A minibinder interface on UDP-glycosyltransferase 86A1

The binder covers a largely hydrophobic surface of UDP-glycosyltransferase 86A1 from Lamiales, formed by an exposed β-strand, a neighbouring arginine-bearing helix and the loops around them.

Target sequence: MAHPKPHAIVIPYPYQGHVTPMINLSIRLASRGFTITFVQTEFIHHFISKAQNLPAADVDLFVEARKSGLDIRYKTISDGFPVEFDRDLIFDEYWESMFRDFPDRVDEILVRTMADDELSETLPFLLIADTFYTWPATLAKKHNMVNVSLWTEPAIVFSLNYHLELLRQNGHVPYNGKGTSLHS

Starting binder sequence: NDKYDLYIVPDYDDGEYYFYLFVKDKKTGEVKQLDIDDDDKLEDAIKIFVLEYNKDSEEIEKIDFISL

Computed backbone of the complex, before any changes:
Amino acid sequence: MAHPKPHAIVIPYPYQGHVTPMINLSIRLASRGFTITFVQTEFIHHFISKAQNLPAADVDLFVEARKSGLDIRYKTISDGFPVEFDRDLIFDEYWESMFRDFPDRVDEILVRTMADDELSETLPFLLIADTFYTWPATLAKKHNMVNVSLWTEPAIVFSLNYHLELLRQNGHVPYNGKGTSLHS
Amino acid sequence: NDKYDLYIVPDYDDGEYYFYLFVKDKKTGEVKQLDIDDDDKLEDAIKIFVLEYNKDSEEIEKIDFISL
């Protein structure tokens, strides 16, 4: 093999509209010779179990992909709340926890995953996380990973955020997240 | 890579996902999009960033990007 197999650790944001594009990306990359470790919260895993009317032990998003020869590893981690907890009822508390505490849980699984793969000394891992998270760049720097963000908003919104960033850098219009006149 | 931020942008069209690669120069803010063909170009570009991590390498400059 001319190149070693890259290993991507992928971390979706735990909402269905964010999980689905990450699943499809994972399958695509694995089909092109990547090893994938897909990290799902236990909450979303349990939600899928209930939505499909299957026991949680029978839910594996990648069983068919692995049968076809793809190296996709599926892992779950706690988000710090019981799986039955209605996260919409405590959205502010859950949101803060996902940015304050959840990165530590992710850090632990990154360390474990990289310790199990001897290629970490000669080839850095990829970290592919949803753009809604604020912490992946910090973890990627800590562990010498290649950081890649999955942008789960429409392409038009990506272009708008780019233009807004240029305006902020040049001091034209402050963006505070409440202004509706800055969006098109 | 300390020079670039990497973004993958999904596009769902006609029942299929397509994925595009954008790179943002951290110093200048300039954004470039990978010039798409359908043969592994995304994966090959990502592999170059992995192989050239921590290197001052010309291989990244060979990637075929469209300036935006």
């Amino acid at each position: 093999m001319a190149h070693p197999k890259p290993h991507a650790i992928v971390i979706p944001y735990p909402y269905q509209g964010h999980v689905t594009p990450m699943i499809n990306l994972s399958i695509r990359l694995a089909s092109r010779g990547f090893t994938i470790t897909f990290v799902q919260t236990e909450f979303i895993h349990h939600f899928i179990s209930k939505a499909q009317n299957l026991p949680a032990a029978d839910v594996d998003l990648f069983v068919e992909a692995r049968k076809s020869g793809l190296d996709i590893r599926y892992k779950t981690i706690s988000d710090g709340f019981p799986v039955e907890f209605d996260r919409d009822l405590i959205f502010d508390e859950y949101w803060e926890s996902m940015f304050r505490d959840f990165p530590d849980r992710v850090d632990e699984i990154l360390v474990r995953t990289m310790a199990d793969d001897e290629l970490s000394e000669t080839l850095p891992f990829l970290l592919i996380a949803d753009t809604f998270y604020t912490w992946p760049a910090t973890l990627a720097k800590k562990h010498n990973m290649v950081n890649v963000s999955l942008w789960t908003e429409p392409a038009i919104v990506f272009s708008l955020n780019y233009h807004l960033e240029l305006l902020r850098q040049n001091g034209h219009v402050p963006y505070n997240g409440k202004g509706t006149s800055l969006h098109s | 890579n300390d020079k670039y931020d990497l973004y993958i942008v999904p596009d769902y069209d006609d029942g299929e996902y397509y994925f595009y690669l954008f790179v943002k120069d951290k110093k200048t803010g300039e954004v470039k999009q990978l010039d798409i063909d359908d043969d592994d170009k995304l994966e090959d570009a990502i592999k170059i960033f992995v192989l050239e991590y921590n290197k001052d390498s010309e291989e990244i400059e060979k990637i075929d990007f469209i300036s935006l």

The binder's first strand pairs with the target's, with binder L6 and I8 hydrogen bonding to the target backbone. Its second strand lays Y17 and F19 against the target helix, while its own helix runs from target R28 and R32 toward target L123 and L126. All structures and outcomes here come from computational prediction, with nothing measured in a laboratory. Each design makes replacements in the current lead, the best binder so far, which is initially the starting sequence.

1. Replacing Y with K at position 7 and Y with F at position 53 is predicted to be neutral for binding. On the first strand, K7 keeps target W151 but gives up the tyrosine's contacts with T131 and S149. In the loop after the binder helix, F53 retains target P124 and N144 to V146, suggesting that the hydroxyl is dispensable. The current lead stands.

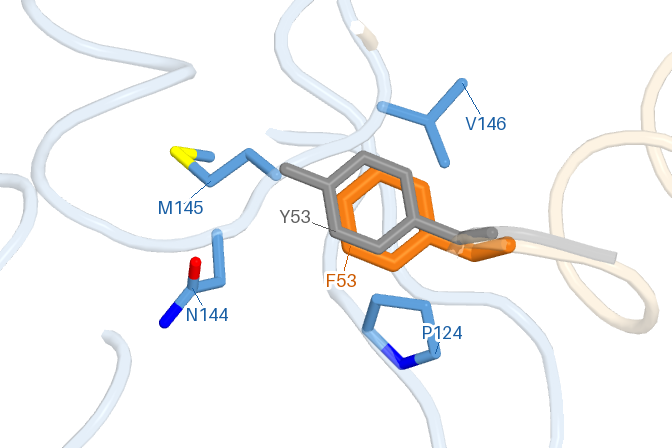
Y to F at position 53, with the old side chain gray, the new one orange, and target P124, N144, M145 and V146 blue. Here and below, any dashes link polar atoms that lie close in one sampled model; the text counts only contacts that most of the models share.

2. The design with I to T at position 8 and I to F at position 46 is expected to lose much of its affinity. T8 preserves the strand pairing but no longer reaches target L25, while F46, on the binder helix, trades target F34 for L29 and V148. A small polar residue in a hydrophobic site, or a bulky ring nearby, could be responsible.

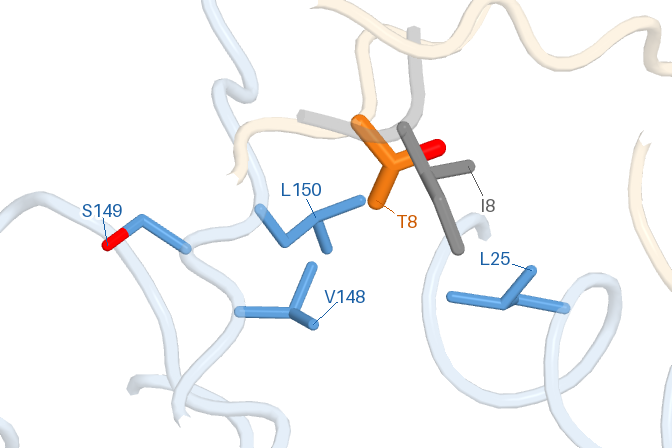
I to T at position 8, beside target L25, V148, S149 and L150.

3. V to I at position 31 with E to G at position 43 amounts to a predicted downgrade to binding. Third-strand residue 31 still touches target Y162. G43, however, loses the salt bridge to target R28 and only grazes L29 and F34. Since glycine also tends to destabilize helices, it is the likelier cause.

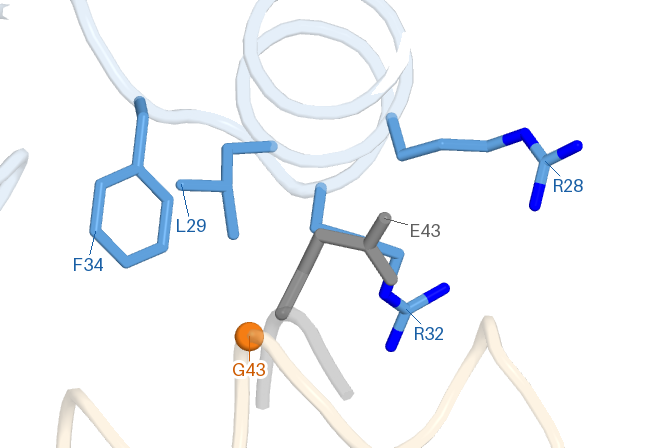
E to G at position 43, with target R28, L29, R32 and F34.

4. Combining I to Y at position 8 with Y to I at position 17 is predicted to be strongly unfavorable for binding. In the current lead, I8 nestles among target L25, V148 and L150, and Y17 covers target T20, P21 and N24. The new binder cannot be placed reliably, so crowding by the larger Y8 is only a conjecture.

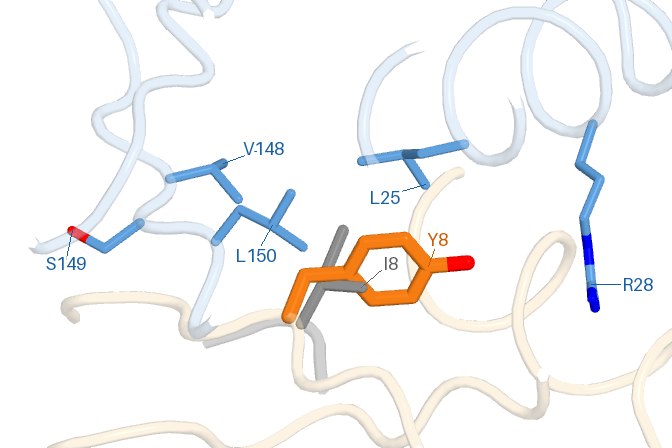
I to Y at position 8, with target L25, R28, V148, S149 and L150.

5. The design with Y to L at position 7 and Y to V at position 17 is expected to lose affinity. L7 retains only target S149, and V17 only target N24. The binder shifts and forms new hydrogen bonds to target N147, but its P10 leaves target P21. Reduced coverage of the target helix may outweigh the added bonds.

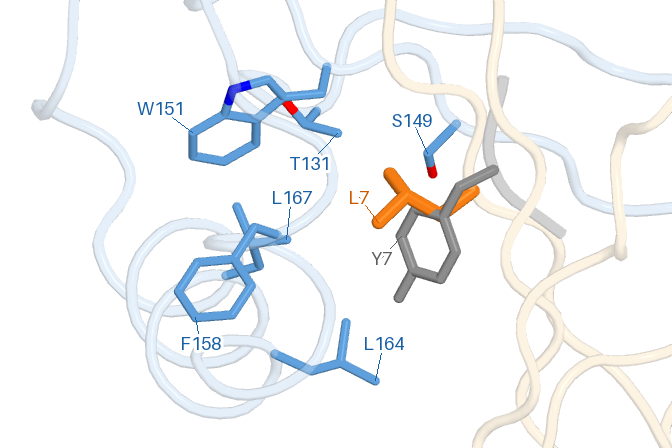
Y to L at position 7, with target residues including T131, S149 and W151.

6. V to I at position 9 with E to R at position 43 is a modelled downgrade to binding. First-strand residue 9 moves from target A155 and F158 to W151. R43 forfeits the salt bridge to target R28 and brings a positive charge close to target R32, making repulsion a plausible contributor.

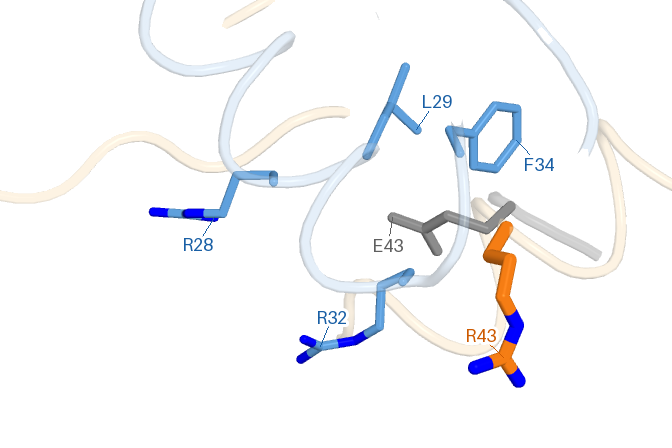
E to R at position 43, near target R28, L29, R32 and F34.

7. Combining K to E at position 47 with Y to D at position 53 is predicted to be neutral for binding. On the binder helix, residue 47 exchanges a hydrogen bond to the backbone of target R32 for a salt bridge with target K5, still lying against P6 and F34. D53 keeps only target V146. Gains and losses may cancel, and neither replacement is kept.

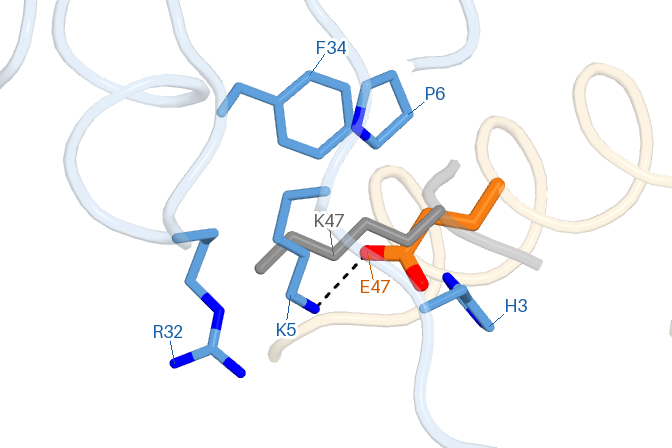
K to E at position 47, with target H3, K5, P6, R32 and F34.

8. The design with E to M at position 43 and F to I at position 49 is expected to lose affinity. Helix residue 49 only brushes target V146 in either form. M43 spreads across target L25, R28, L29 and R32 but cannot form a salt bridge. Although binder D44 now pairs with target R32, the result again suggests that position 43 prefers an acid.

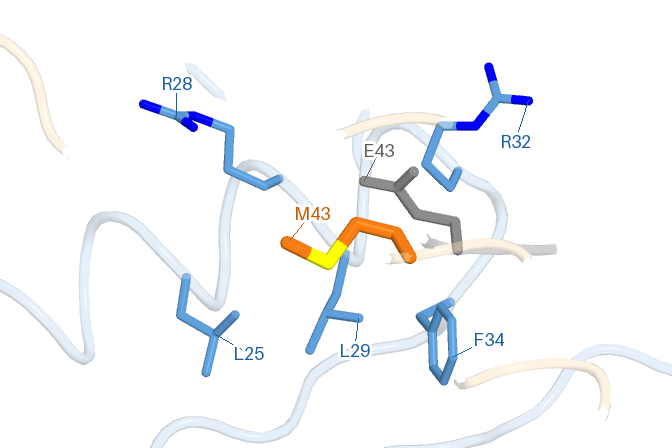
E to M at position 43, among target L25, R28, L29, R32 and F34.

9. Y to E at position 7 with Y to L at position 53 represents a predicted downgrade to binding. E7 touches only target W151, and L53 only target V146. The same contact losses are tolerated separately in designs 1 and 7, so the cost may lie in combining them, or in the negative charge at position 7.

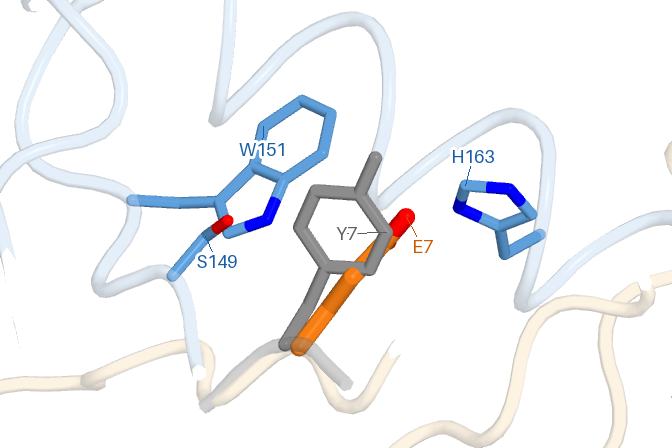
Y to E at position 7, with the old binder laid onto the new pose, near target S149, W151 and H163.

10. Combining D to E at position 44 with I to L at position 46 is predicted to be favorable for binding. Residue 44 has no persistent target contact in either form, and L46, like isoleucine, meets target F34 and L126. The binder shifts, bringing its E43 against target L29. The contacts explain little, although both new residues generally suit helices better than their predecessors. This design becomes the current lead.

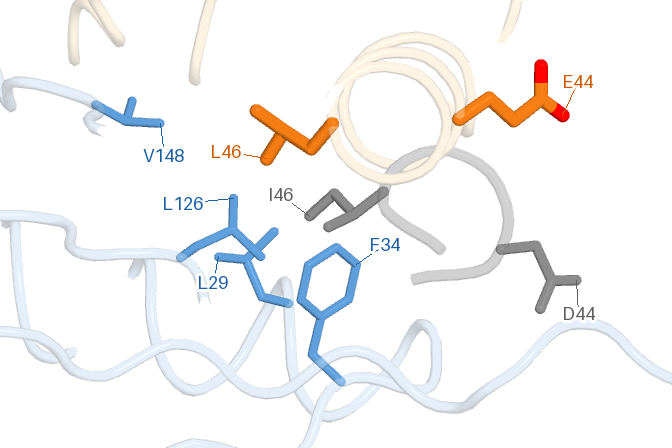
I to L at position 46 and D to E at position 44, with target L29, F34, L126 and V148.

11. The design with Y to S at position 7 and I to V at position 66 is expected to match the affinity of the current lead. S7 gives up target T131 and S149 but hydrogen bonds to W151, which may compensate. Loop residue 66 loses its contact with target H172. Neither replacement is carried forward.

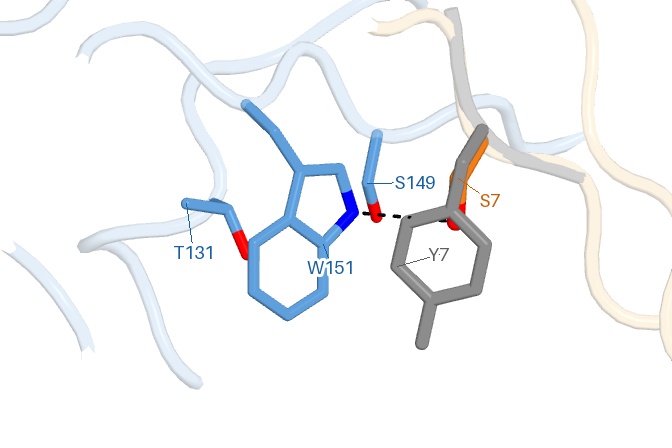
Y to S at position 7, beside target T131, S149 and W151.

12. Y to F at position 12 with F to L at position 19 is a computed downgrade to binding. Residue 12 makes no lasting target contact before or after. F19 rests on target N24 and L25, whereas L19 reaches only target R28, and contacts with target T20, P21 and T131 also lapse. The ring at position 19 probably helps seat the binder's sheet.

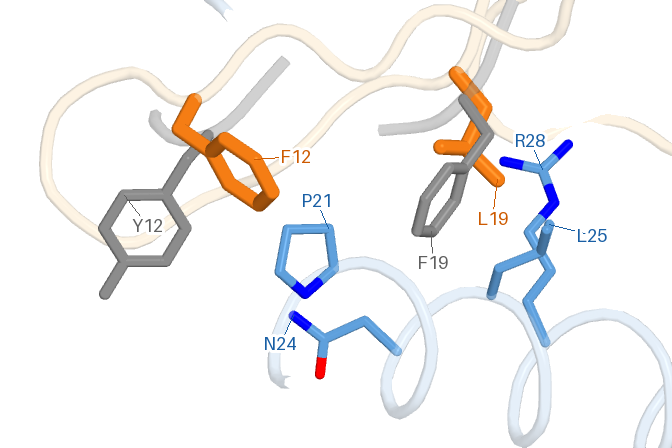
F to L at position 19 and Y to F at position 12, with target P21, N24, L25 and R28.

13. Combining V to Q at position 9 with P to A at position 10 is predicted to be neutral for binding. Q9 lies against target W151, as V9 does in the current lead. A10 loses target P21 and L150 but, having the amide hydrogen that proline lacks, can form a backbone hydrogen bond to W151. The exchange appears even, and the current lead is retained.

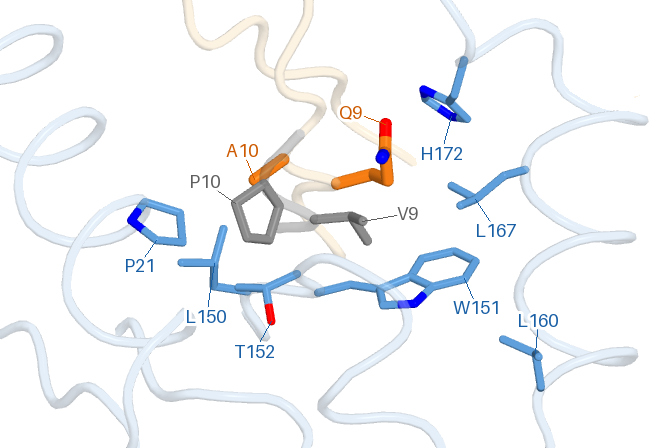
P to A at position 10 and V to Q at position 9, with target residues including P21, L150 and W151.

14. The design with D to E at position 13 and L to Y at position 68 is expected to keep about the same affinity. Residue 13 skims target K178 instead of G179, and the binder's terminal residue moves from target L167 to H172. Both positions seem peripheral, and the replacements are not adopted.

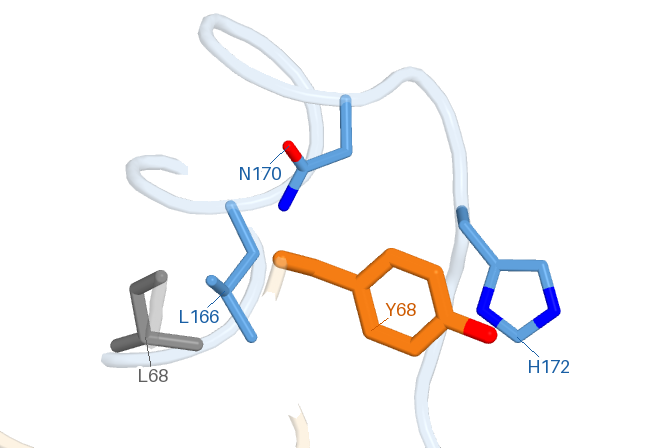
L to Y at position 68, with the old binder laid onto the new pose, near target L166, N170 and H172.

15. L to F at position 6 with V to A at position 9 amounts to a predicted downgrade to binding. Both first-strand residues keep their partners, with F6 adding target V146 and A9 adding target A155. The binder shifts, however, and its P10 separates from target P21 and L150. Local gains may therefore come at the expense of the strand's overall fit.

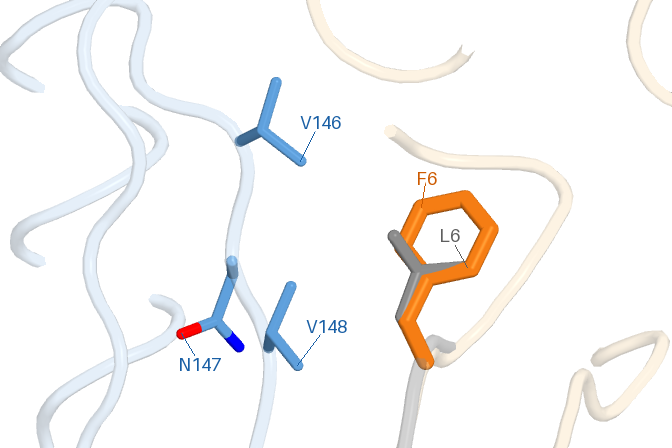
L to F at position 6, beside target V146, N147 and V148.

16. Combining N to E at position 1 with V to Q at position 9 is predicted to be favorable for binding. Residue 1 has no stable target contact in either form. Where V9 leans on target W151, the glutamine amide hydrogen bonds to the backbone of target E153. Binder L51 and N54 also gain target L123 and V146, respectively. The new bond plausibly helps, but it is absent in design 13, and neither replacement is tested alone. This design becomes the current lead.

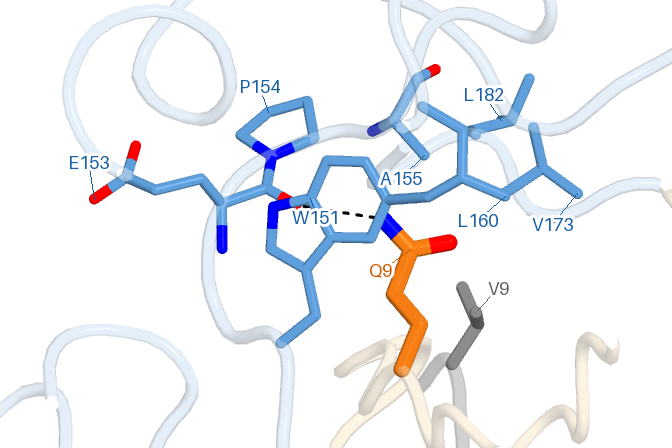
V to Q at position 9, with target residues including W151, E153, P154 and A155.

17. The design with Y to Q at position 12 and Y to E at position 17 is expected to lose affinity. Residue 12 still has no consistent target partner. E17 hydrogen bonds to target N24 but abandons T20 and P21, suggesting that a polar bond cannot substitute for the ring's broad contact with the helix.

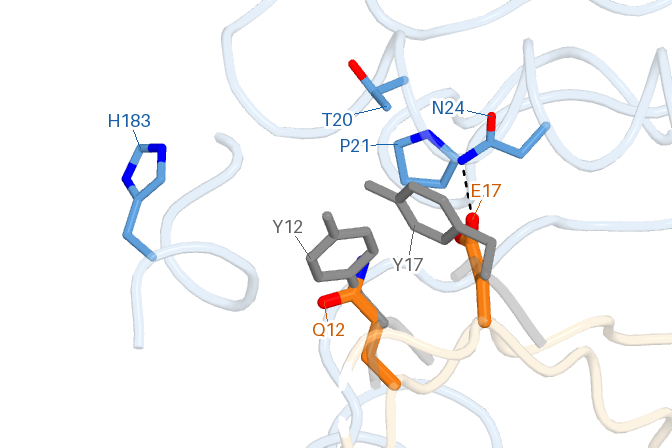
Y to E at position 17 and Y to Q at position 12, with target T20, P21, N24 and H183.

18. L to Y at position 6 with P to F at position 10 is a large predicted downgrade to binding. Y6 keeps the strand pairing and adds target V146, while F10 retains target P21 and T152 but loses L150. The binder moves, breaking the salt bridge between its E43 and target R32. The larger rings may be too bulky for the paired strand, though their effects cannot be separated.

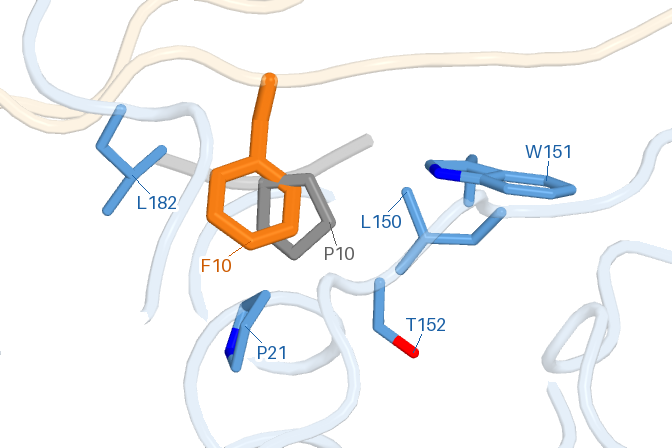
P to F at position 10, with target P21, L150, W151, T152 and L182.

The best binder overall is design 16, which is predicted to bind better than the start and has a confidently modelled interface. It carries N to E at position 1, V to Q at position 9, D to E at position 44 and I to L at position 46.

Final binder sequence: EDKYDLYIQPDYDDGEYYFYLFVKDKKTGEVKQLDIDDDDKLEEALKIFVLEYNKDSEEIEKIDFISL

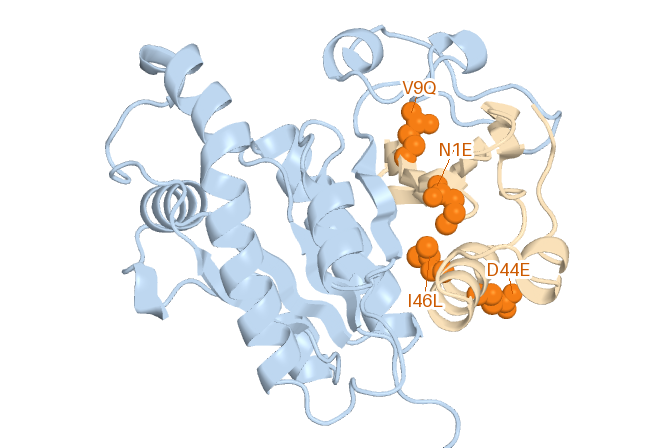
The final complex, with the target pale blue, the binder pale orange and the side chains that differ from the start as orange spheres.

The predictions favor a binder strand that pairs with target S149 and W151, with aliphatic L6 and I8 against the hydrophobic patch of target L25, V148 and L150. They favor a compact residue at position 10, and the best design places beside it a glutamine that reaches the backbone of target E153. Aromatic rings at binder positions 17 and 19 cover the target helix. On the binder helix, the preferred arrangement is glutamate at position 43, pairing with target R28 and R32, and leucine at position 46, against target L29 and L126. Binder positions 7 and 53 tolerate some variation.

Because replacements come in pairs, these preferences remain inferences. With that caveat, the predictions argue against large rings at binder positions 6, 8, 10 and 46, a small polar residue at position 8, removing the rings at positions 17 and 19, and neutralizing or reversing the charge at position 43.